# Reading a Nanobody Interface, Swap by Swap

The target is an Hpt domain-containing protein from Kordiimonadales.

Target sequence, numbered from its first residue: MMTDVPTFDPDPFERIKADVGEETARVLMASFRAEVEDALEALFAHHDGGNWALLDVESHALKSTARTFGALALGEAAERVEKEAEAGGVSEEAMAMLRETIIATLEATT

Starting nanobody, also numbered straight along the chain: QVQLVESGGGLVQPGGSLRLSCAASRSISRPYIVGWYRQAPGKERESVASHLEGVSAYYADSVKGRFTISRDNAKNTVYLQMNSLKPEDTAVYYCTTLRFGSLTRSWGQGTQVTVSS

Every structure and every verdict on binding below comes from computer prediction; nothing here has been measured.

## The CDR2 edge and the CDR3 loop

Q: Step 1 makes two swaps in the starting nanobody, Y58L in CDR2 and S102D in CDR3. How does the pair fare?

A: It is far inferior by the score, so the starting design stays the current lead. Before the swaps, the binder's Y58 lies against the target's D19, V20 and G21, while S102 only grazes the target's T68. The model can't place the variant with any confidence, so its new contacts are unreadable. One likely factor is that leucine lacks tyrosine's aromatic ring and hydroxyl, but D102 arrives at the same time and may share the blame.

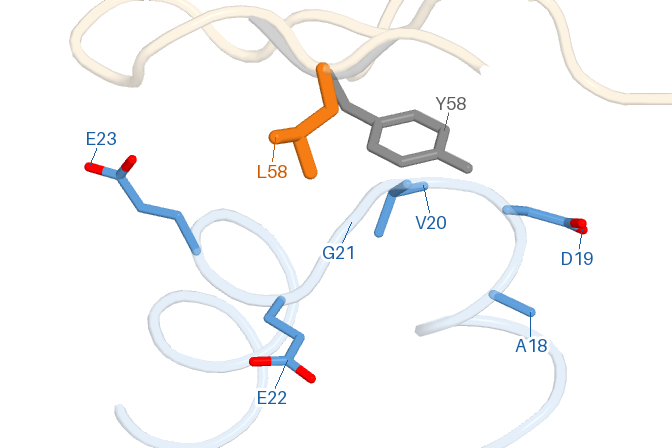
Close-up of Y58L laid onto the earlier design's pose, with the old side chain in gray, the new one in orange and the target's A18, D19, V20, G21, E22 and E23 in blue. Each close-up shows one of several predicted models, with close polar atoms joined by dashes; only those that persist from model to model count as bonds in the text.

Q: Step 2 returns to the starting design and combines Y58H in CDR2 with G101Q, T104R and R105M in CDR3. What happens?

A: The modelled interaction gets stronger, and all four swaps carry forward in a new current lead. H58 still rests on the target's V20 and G21, though no longer on D19. Q101 gains a hydrogen bond to the target's S31. R104 has no lasting contact, and M105 gives up the salt bridge that R105 made with the target's D19. Hydrogen bonds from the binder's S50 and S56 disappear too. On balance the contacts don't explain the gain, and no single swap can claim it.

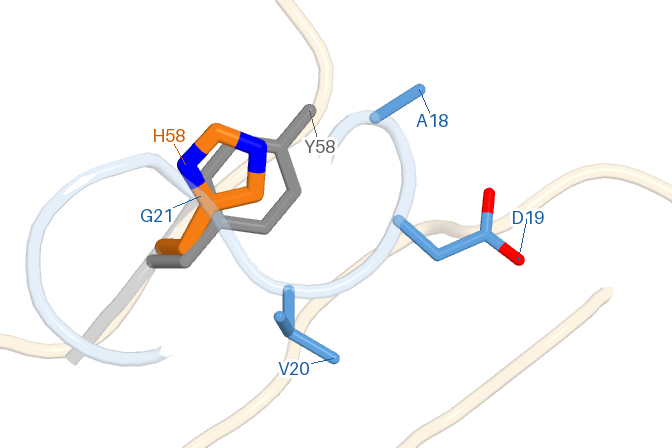
Close-up of Y58H with the target's A18, D19, V20 and G21.

## CDR1 and CDR2 against the helix

Q: Step 3 puts R30Y and I33V into CDR1, and S56A and H58P into CDR2. Does the current lead change?

A: No; the variant is far inferior by the score. In the lead, the binder's I33 sits against the target's T24 and L28, and H58 covers V20 and G21. R30 and S56 make only glancing contact, with the target's V27 and E23. The variant has no reliable pose. Proline at 58 removes an aromatic, polar side chain and stiffens the backbone, which may hurt, but four swaps together leave the cause open.

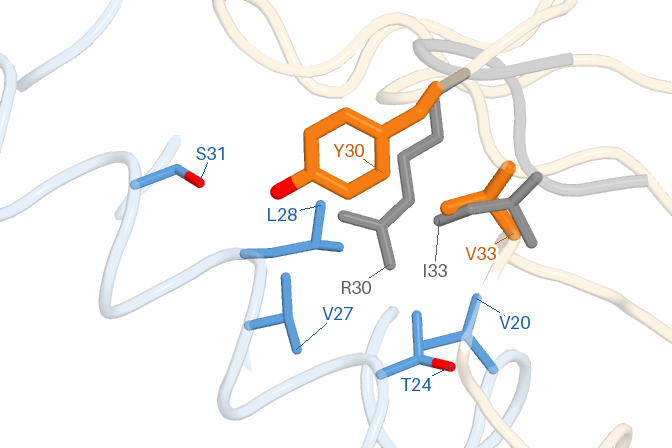
Close-up of I33V and R30Y with the target's V20, T24, V27, L28 and S31.

Q: In step 4, two CDR2 residues change: L52I and V55P. What is the verdict?

A: The modelled interaction gets much weaker, and the lead is kept. The binder's L52 packs against the target's T24 and V27, and V55 against E23. Once more the prediction offers no dependable placement to compare. Isoleucine is a close relative of leucine, whereas proline restricts the backbone, so V55P is the more natural suspect. That is an inference, since the two are not tested apart.

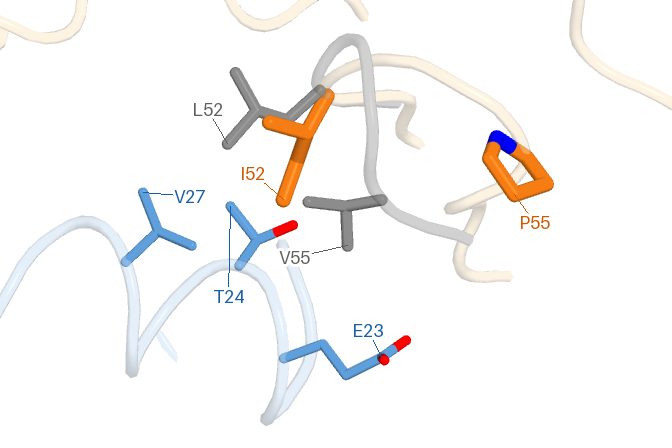
Close-up of L52I and V55P laid onto the earlier design's pose, with the target's E23, T24 and V27.

## CDR3 near L28 and F69

Q: Step 5 is a single swap in CDR3, L103S. Can serine stand in for leucine?

A: Not by the score, where it is inferior; the lead stays. The binder's L103 packs on the target's L28, T68 and F69. S103 trades that for hydrogen bonds to the target's S64 and T68, while I33 and V55 each pick up a contact, with V20 and T24. The likely reason is that a small polar side chain can't replace leucine's greasy cover over L28 and F69.

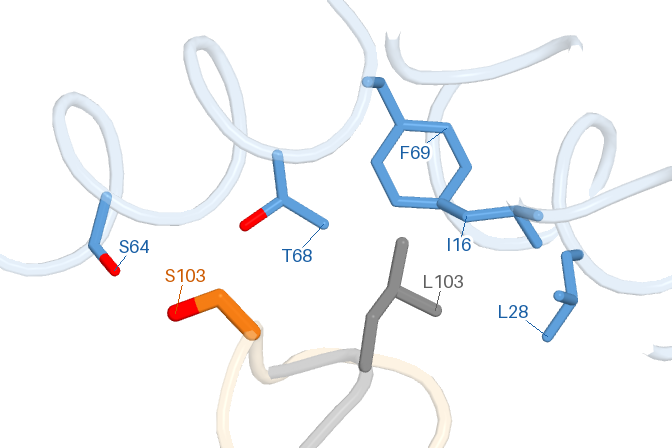
Close-up of L103S with the target's I16, L28, S64, T68 and F69.

Q: Step 6 is also a single CDR3 swap, F100V. What does it do?

A: Almost nothing: the variant ranks level with the lead and isn't carried forward. The binder's F100 packs on the target's V27 and L28, whereas V100 reaches only L28. The hydrogen bond from Q101 to the target's S31 also goes. Valine is smaller but still hydrophobic, which may be why the loss costs so little.

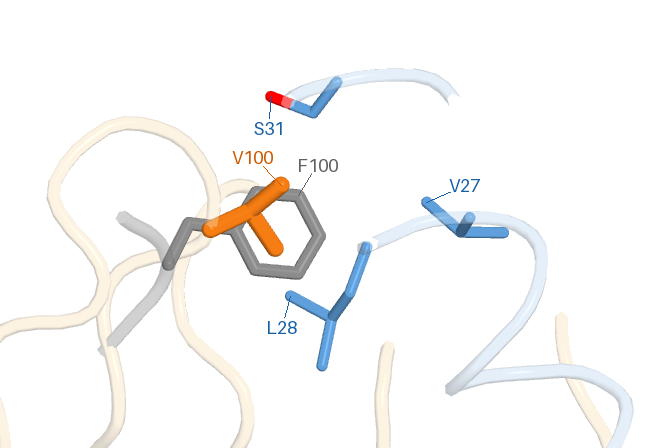
Close-up of F100V with the target's V27, L28 and S31.

Q: Step 7 swaps a CDR3 neighbor, R99N. Where does that leave the design?

A: It is superior by the score and becomes the current lead. Neither R99 nor N99 has a steady contact with the target, so the change shows up around it. The binder's L98 now packs on the target's L28, and the backbone of F100 hydrogen-bonds to S31. In exchange, F100 leaves L28, Q101 loses its bond to S31, and L103 leaves T68. The swap stands alone, so the gain belongs to it, but these mixed contacts don't say why.

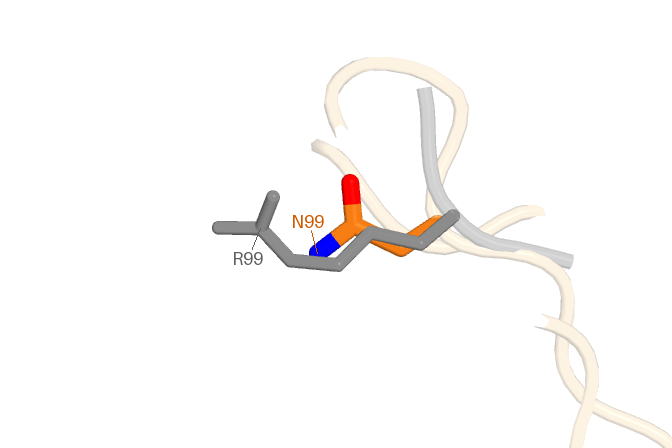
Close-up of R99N, with the old binder laid onto the new pose and no target residue close enough to be drawn.

## The greasy center and its CDR2 border

Q: Step 8 pairs I33H in CDR1 with L103Q in CDR3. How does the lead respond?

A: Badly, with a variant that is far inferior by the score and is dropped. In the lead, the binder's I33 packs on the target's T24 and L28, and L103 on F69. No trustworthy pose emerges after the swaps. Both replace a hydrophobic side chain with a polar one, a poor match for surfaces like L28 and F69, though the pair can't be split into separate costs.

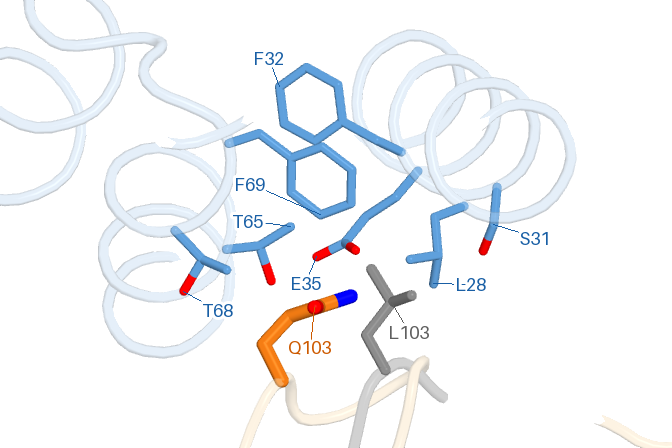
Close-up of L103Q with the target's L28, S31, F32, E35, T65, T68 and F69.

Q: Step 9 changes CDR2 with S50G and L52F. Is the result any different from the lead?

A: Yes, the modelled interaction gets far weaker, and the lead holds. The binder's S50 uses its side chain to hydrogen-bond the backbone of the target's D19, and it also touches V20. L52 packs on T24. The variant's pose is too uncertain to read. Glycine has no side chain to make S50's bond, which is a plausible part of the loss, while the larger phenylalanine at 52 may add to it.

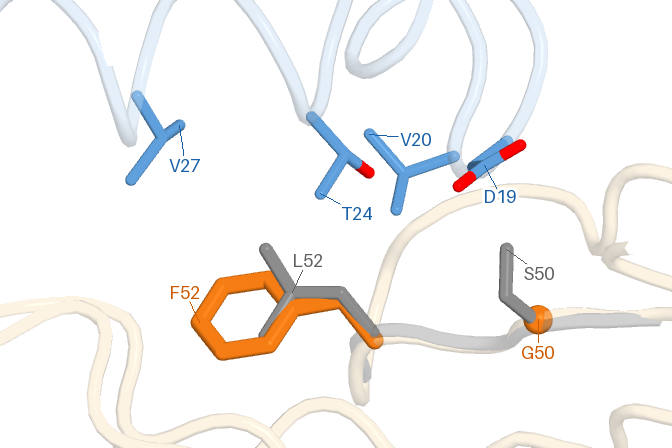
Close-up of L52F and S50G laid onto the earlier design's pose, with the target's D19, V20, T24 and V27.

Q: Step 10 introduces two asparagines, V55N in CDR2 and F100N in CDR3. What comes of them?

A: The variant is inferior by the score, and the lead stays put. Yet the contacts look sound. N55 still packs on the target's E23 and adds a hydrogen bond to T24. N100 still meets V27 and keeps its backbone bond to S31, and the backbone of S56 gains a bond to E23. The contacts don't explain the drop; polar asparagine beside greasy V27 is one possible reason.

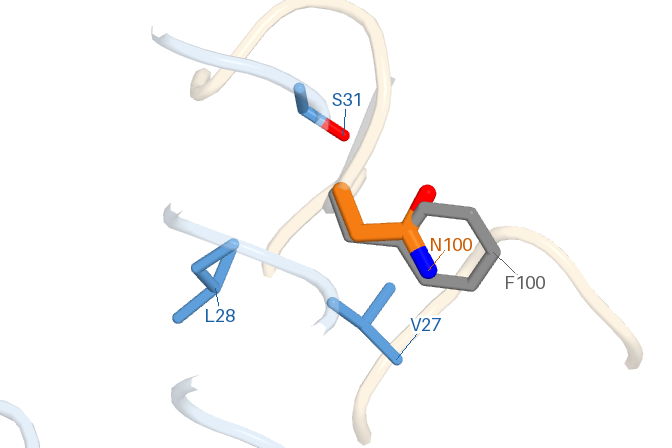
Close-up of F100N with the target's V27, L28 and S31.

Q: Step 11 tries S50H and V55K, both in CDR2. Does the lead give way?

A: It does not, as the variant is far inferior by the score. K55 forms a salt bridge with the target's D38, and H50 packs on V27. But the whole binder shifts in the model, S50's bond to the backbone of D19 is gone, and so is F100's backbone bond to S31. Perhaps histidine is too large for the place a small serine fills. The new charge pair, at any rate, doesn't rescue the combination.

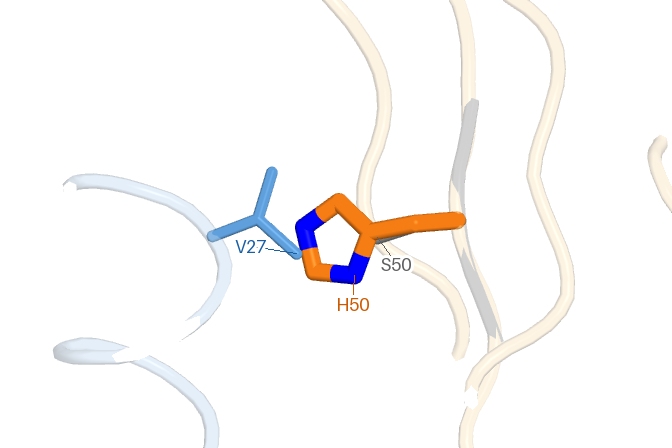
Close-up of S50H, with the old binder laid onto the new pose and the target's V27.

## Position 58 and the CDR3 side chains

Q: Step 12 combines H58R in CDR2 with L98I, F100L and L103V in CDR3. What is the outcome?

A: The modelled interaction gets much weaker, so none of the four is kept. R58 holds H58's contacts with the target's A18, D19, V20 and G21 and adds a bond to the backbone of D19. V103 stays on F69. L100 packs on V27 and L28 but loses the backbone bond to S31, and I98 leaves L28 for a faint touch on V20. The differently branched isoleucine may fit L28 less well, but these contacts don't account for so large a fall.

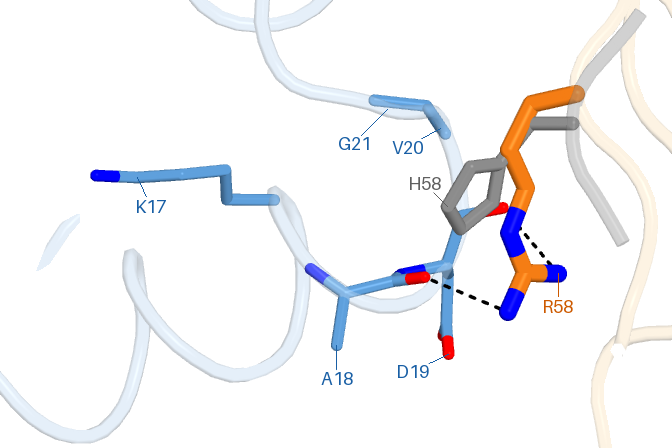
Close-up of H58R with the target's K17, A18, D19, V20 and G21.

Q: Step 13 joins H58Y in CDR2 to F100V in CDR3. Better, worse or level?

A: Worse: it is inferior by the score, and the lead remains. Y58 repeats H58's contacts, including the side-chain bond to the backbone of the target's A18. V100 moves from V27 to L28 and keeps its backbone bond to S31. The visible loss is S50's hydrogen bond to the backbone of D19, which may contribute. Neither swap can be blamed alone.

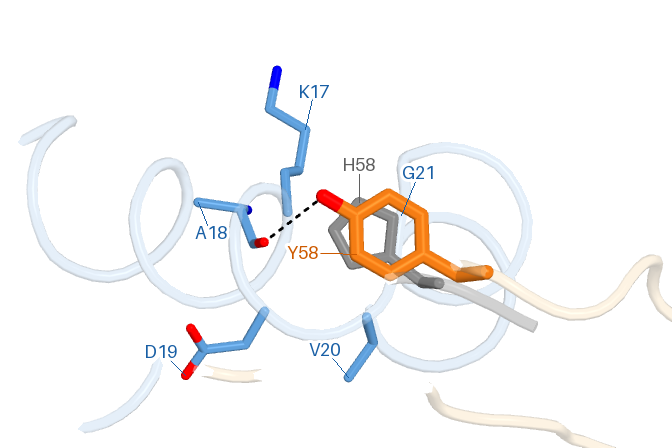
Close-up of H58Y with the target's K17, A18, D19, V20 and G21.

Q: Step 14 places two tryptophans in CDR3, F100W and L103W. What do the big rings do?

A: They leave the design inferior by the score, and the lead is unchanged. W103 spreads over the target's I16, L28, T68 and F69, W100 packs on L28 and S31, and the binder's S56 gains hydrogen bonds to E23. Against that, the backbone bond from position 100 to S31 is lost, and L98 leaves L28. More contact isn't a better score here; the bulk of two tryptophans may strain the fit.

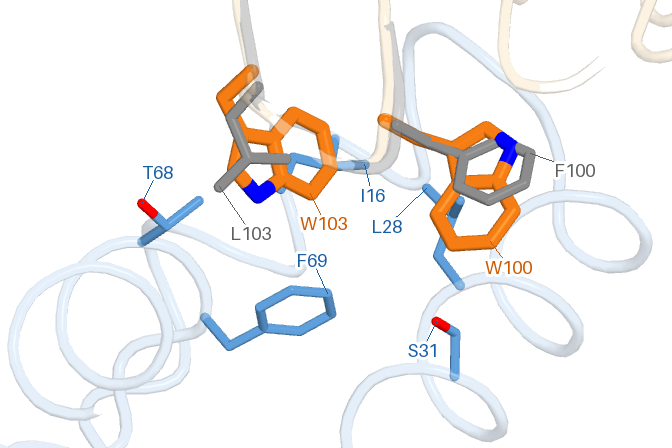
Close-up of L103W and F100W, with the old binder laid onto the new pose and the target's I16, L28, S31, T68 and F69.

## CDR3 beside S31, with CDR1 nearby

Q: Step 15 pairs S29D in CDR1 with F100V in CDR3. How does this combination rank?

A: It is superior by the score, and both swaps enter the new current lead. D29, like S29, has no steady contact with the target. V100 gives up packing on V27 but keeps its backbone bond to S31, and L103 now packs on S31 as well. A smaller side chain at 100 may let L103 settle closer, but the two swaps share the credit.

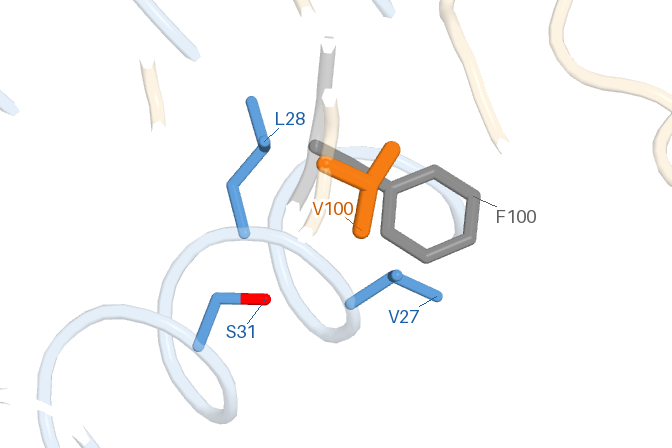
Close-up of F100V with the target's V27, L28 and S31.

Q: Step 16 is a lone CDR3 swap, L103K. Can a charged side chain work there?

A: The score says it is inferior, and leucine stays. K103 gains a salt bridge with the target's E35 and hydrogen bonds to S31, and it still packs on S31 and F69, but it leaves F32. Placing a charge among greasy neighbors probably costs more than the new polar contacts return.

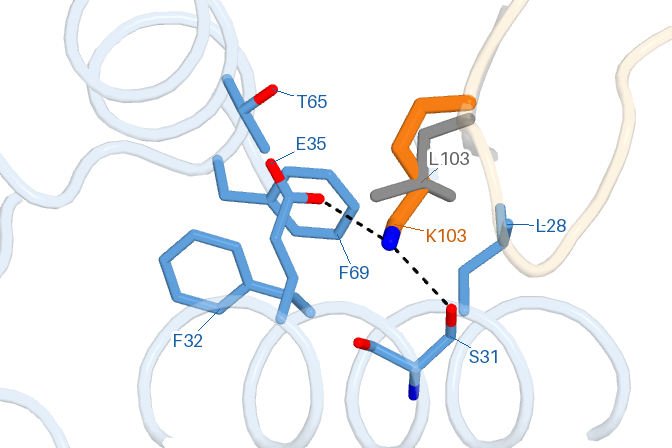
Close-up of L103K with the target's L28, S31, F32, E35, T65 and F69.

Q: Step 17 makes four swaps: I33P in CDR1, H58Y in CDR2, and L98V and L103F in CDR3. Where does it land?

A: Far below the current lead, which stands. The lead's I33 packs on the target's T24 and L28, H58 on V20 and G21, L98 on L28, and L103 on S31, F32 and F69. The variant has no reliable pose to set beside that. Proline's rigidity in CDR1 is a reasonable suspect, but the four swaps aren't separated.

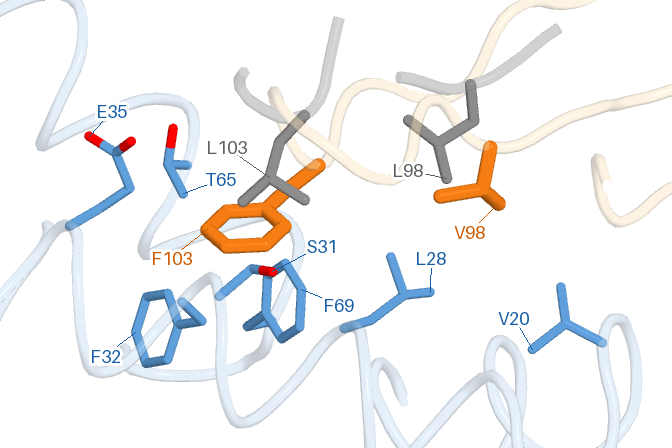
Close-up of L103F and L98V with the target's V20, L28, S31, F32, E35, T65 and F69.

## The whole interface

The best design overall is the one from step 15, and it is far superior to the starting nanobody by the score. It carries S29D, Y58H, R99N, F100V, G101Q, T104R and R105M. Confidence in its predicted interface is only moderate.

Final nanobody: QVQLVESGGGLVQPGGSLRLSCAASRSIDRPYIVGWYRQAPGKERESVASHLEGVSAHYADSVKGRFTISRDNAKNTVYLQMNSLKPEDTAVYYCTTLNVQSLRMSWGQGTQVTVSS

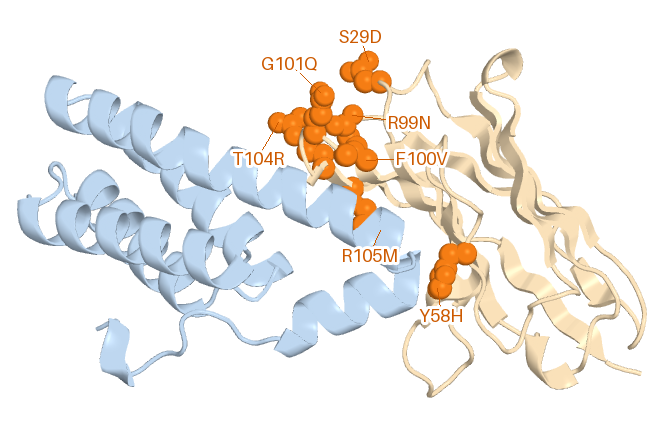
The whole final complex, with the target in pale blue, the binder in pale orange and the side chains that differ from the start as orange spheres.

## What this target wants from a binder

The predictions favor a hydrophobic center. L103 is its clearest member: serine and lysine each lose there on their own, and glutamine, valine, tryptophan and phenylalanine appear only in losing combinations. I33 and L98, which cover the target's T24 and L28, also have no successful replacement, though they are never tested alone.

In CDR2, the predictions favor keeping S50 small and able to hydrogen-bond near D19, with L52 and V55 as they are. Every swap at these three comes in a losing pair, so the advice is tentative. At 58, histidine belongs to the winning set, while leucine, proline and arginine appear only in losing ones. Tyrosine serves in the starting design, but the later returns to it lose in company.

Position 100 is more forgiving. Valine is level with phenylalanine alone and part of a later gain, and its backbone can still bond to the target's S31. N99 helps without touching the target, a reminder that a loop residue can matter indirectly. The salt bridge from R105 to D19 isn't essential, since a better design lacks it.

What the predictions advise against is polar or charged side chains in the greasy center, and extra bulk or new charge pairs valued for their contacts alone. Proline in the loops is also a risk, as all three cases fall in combinations with no reliable pose.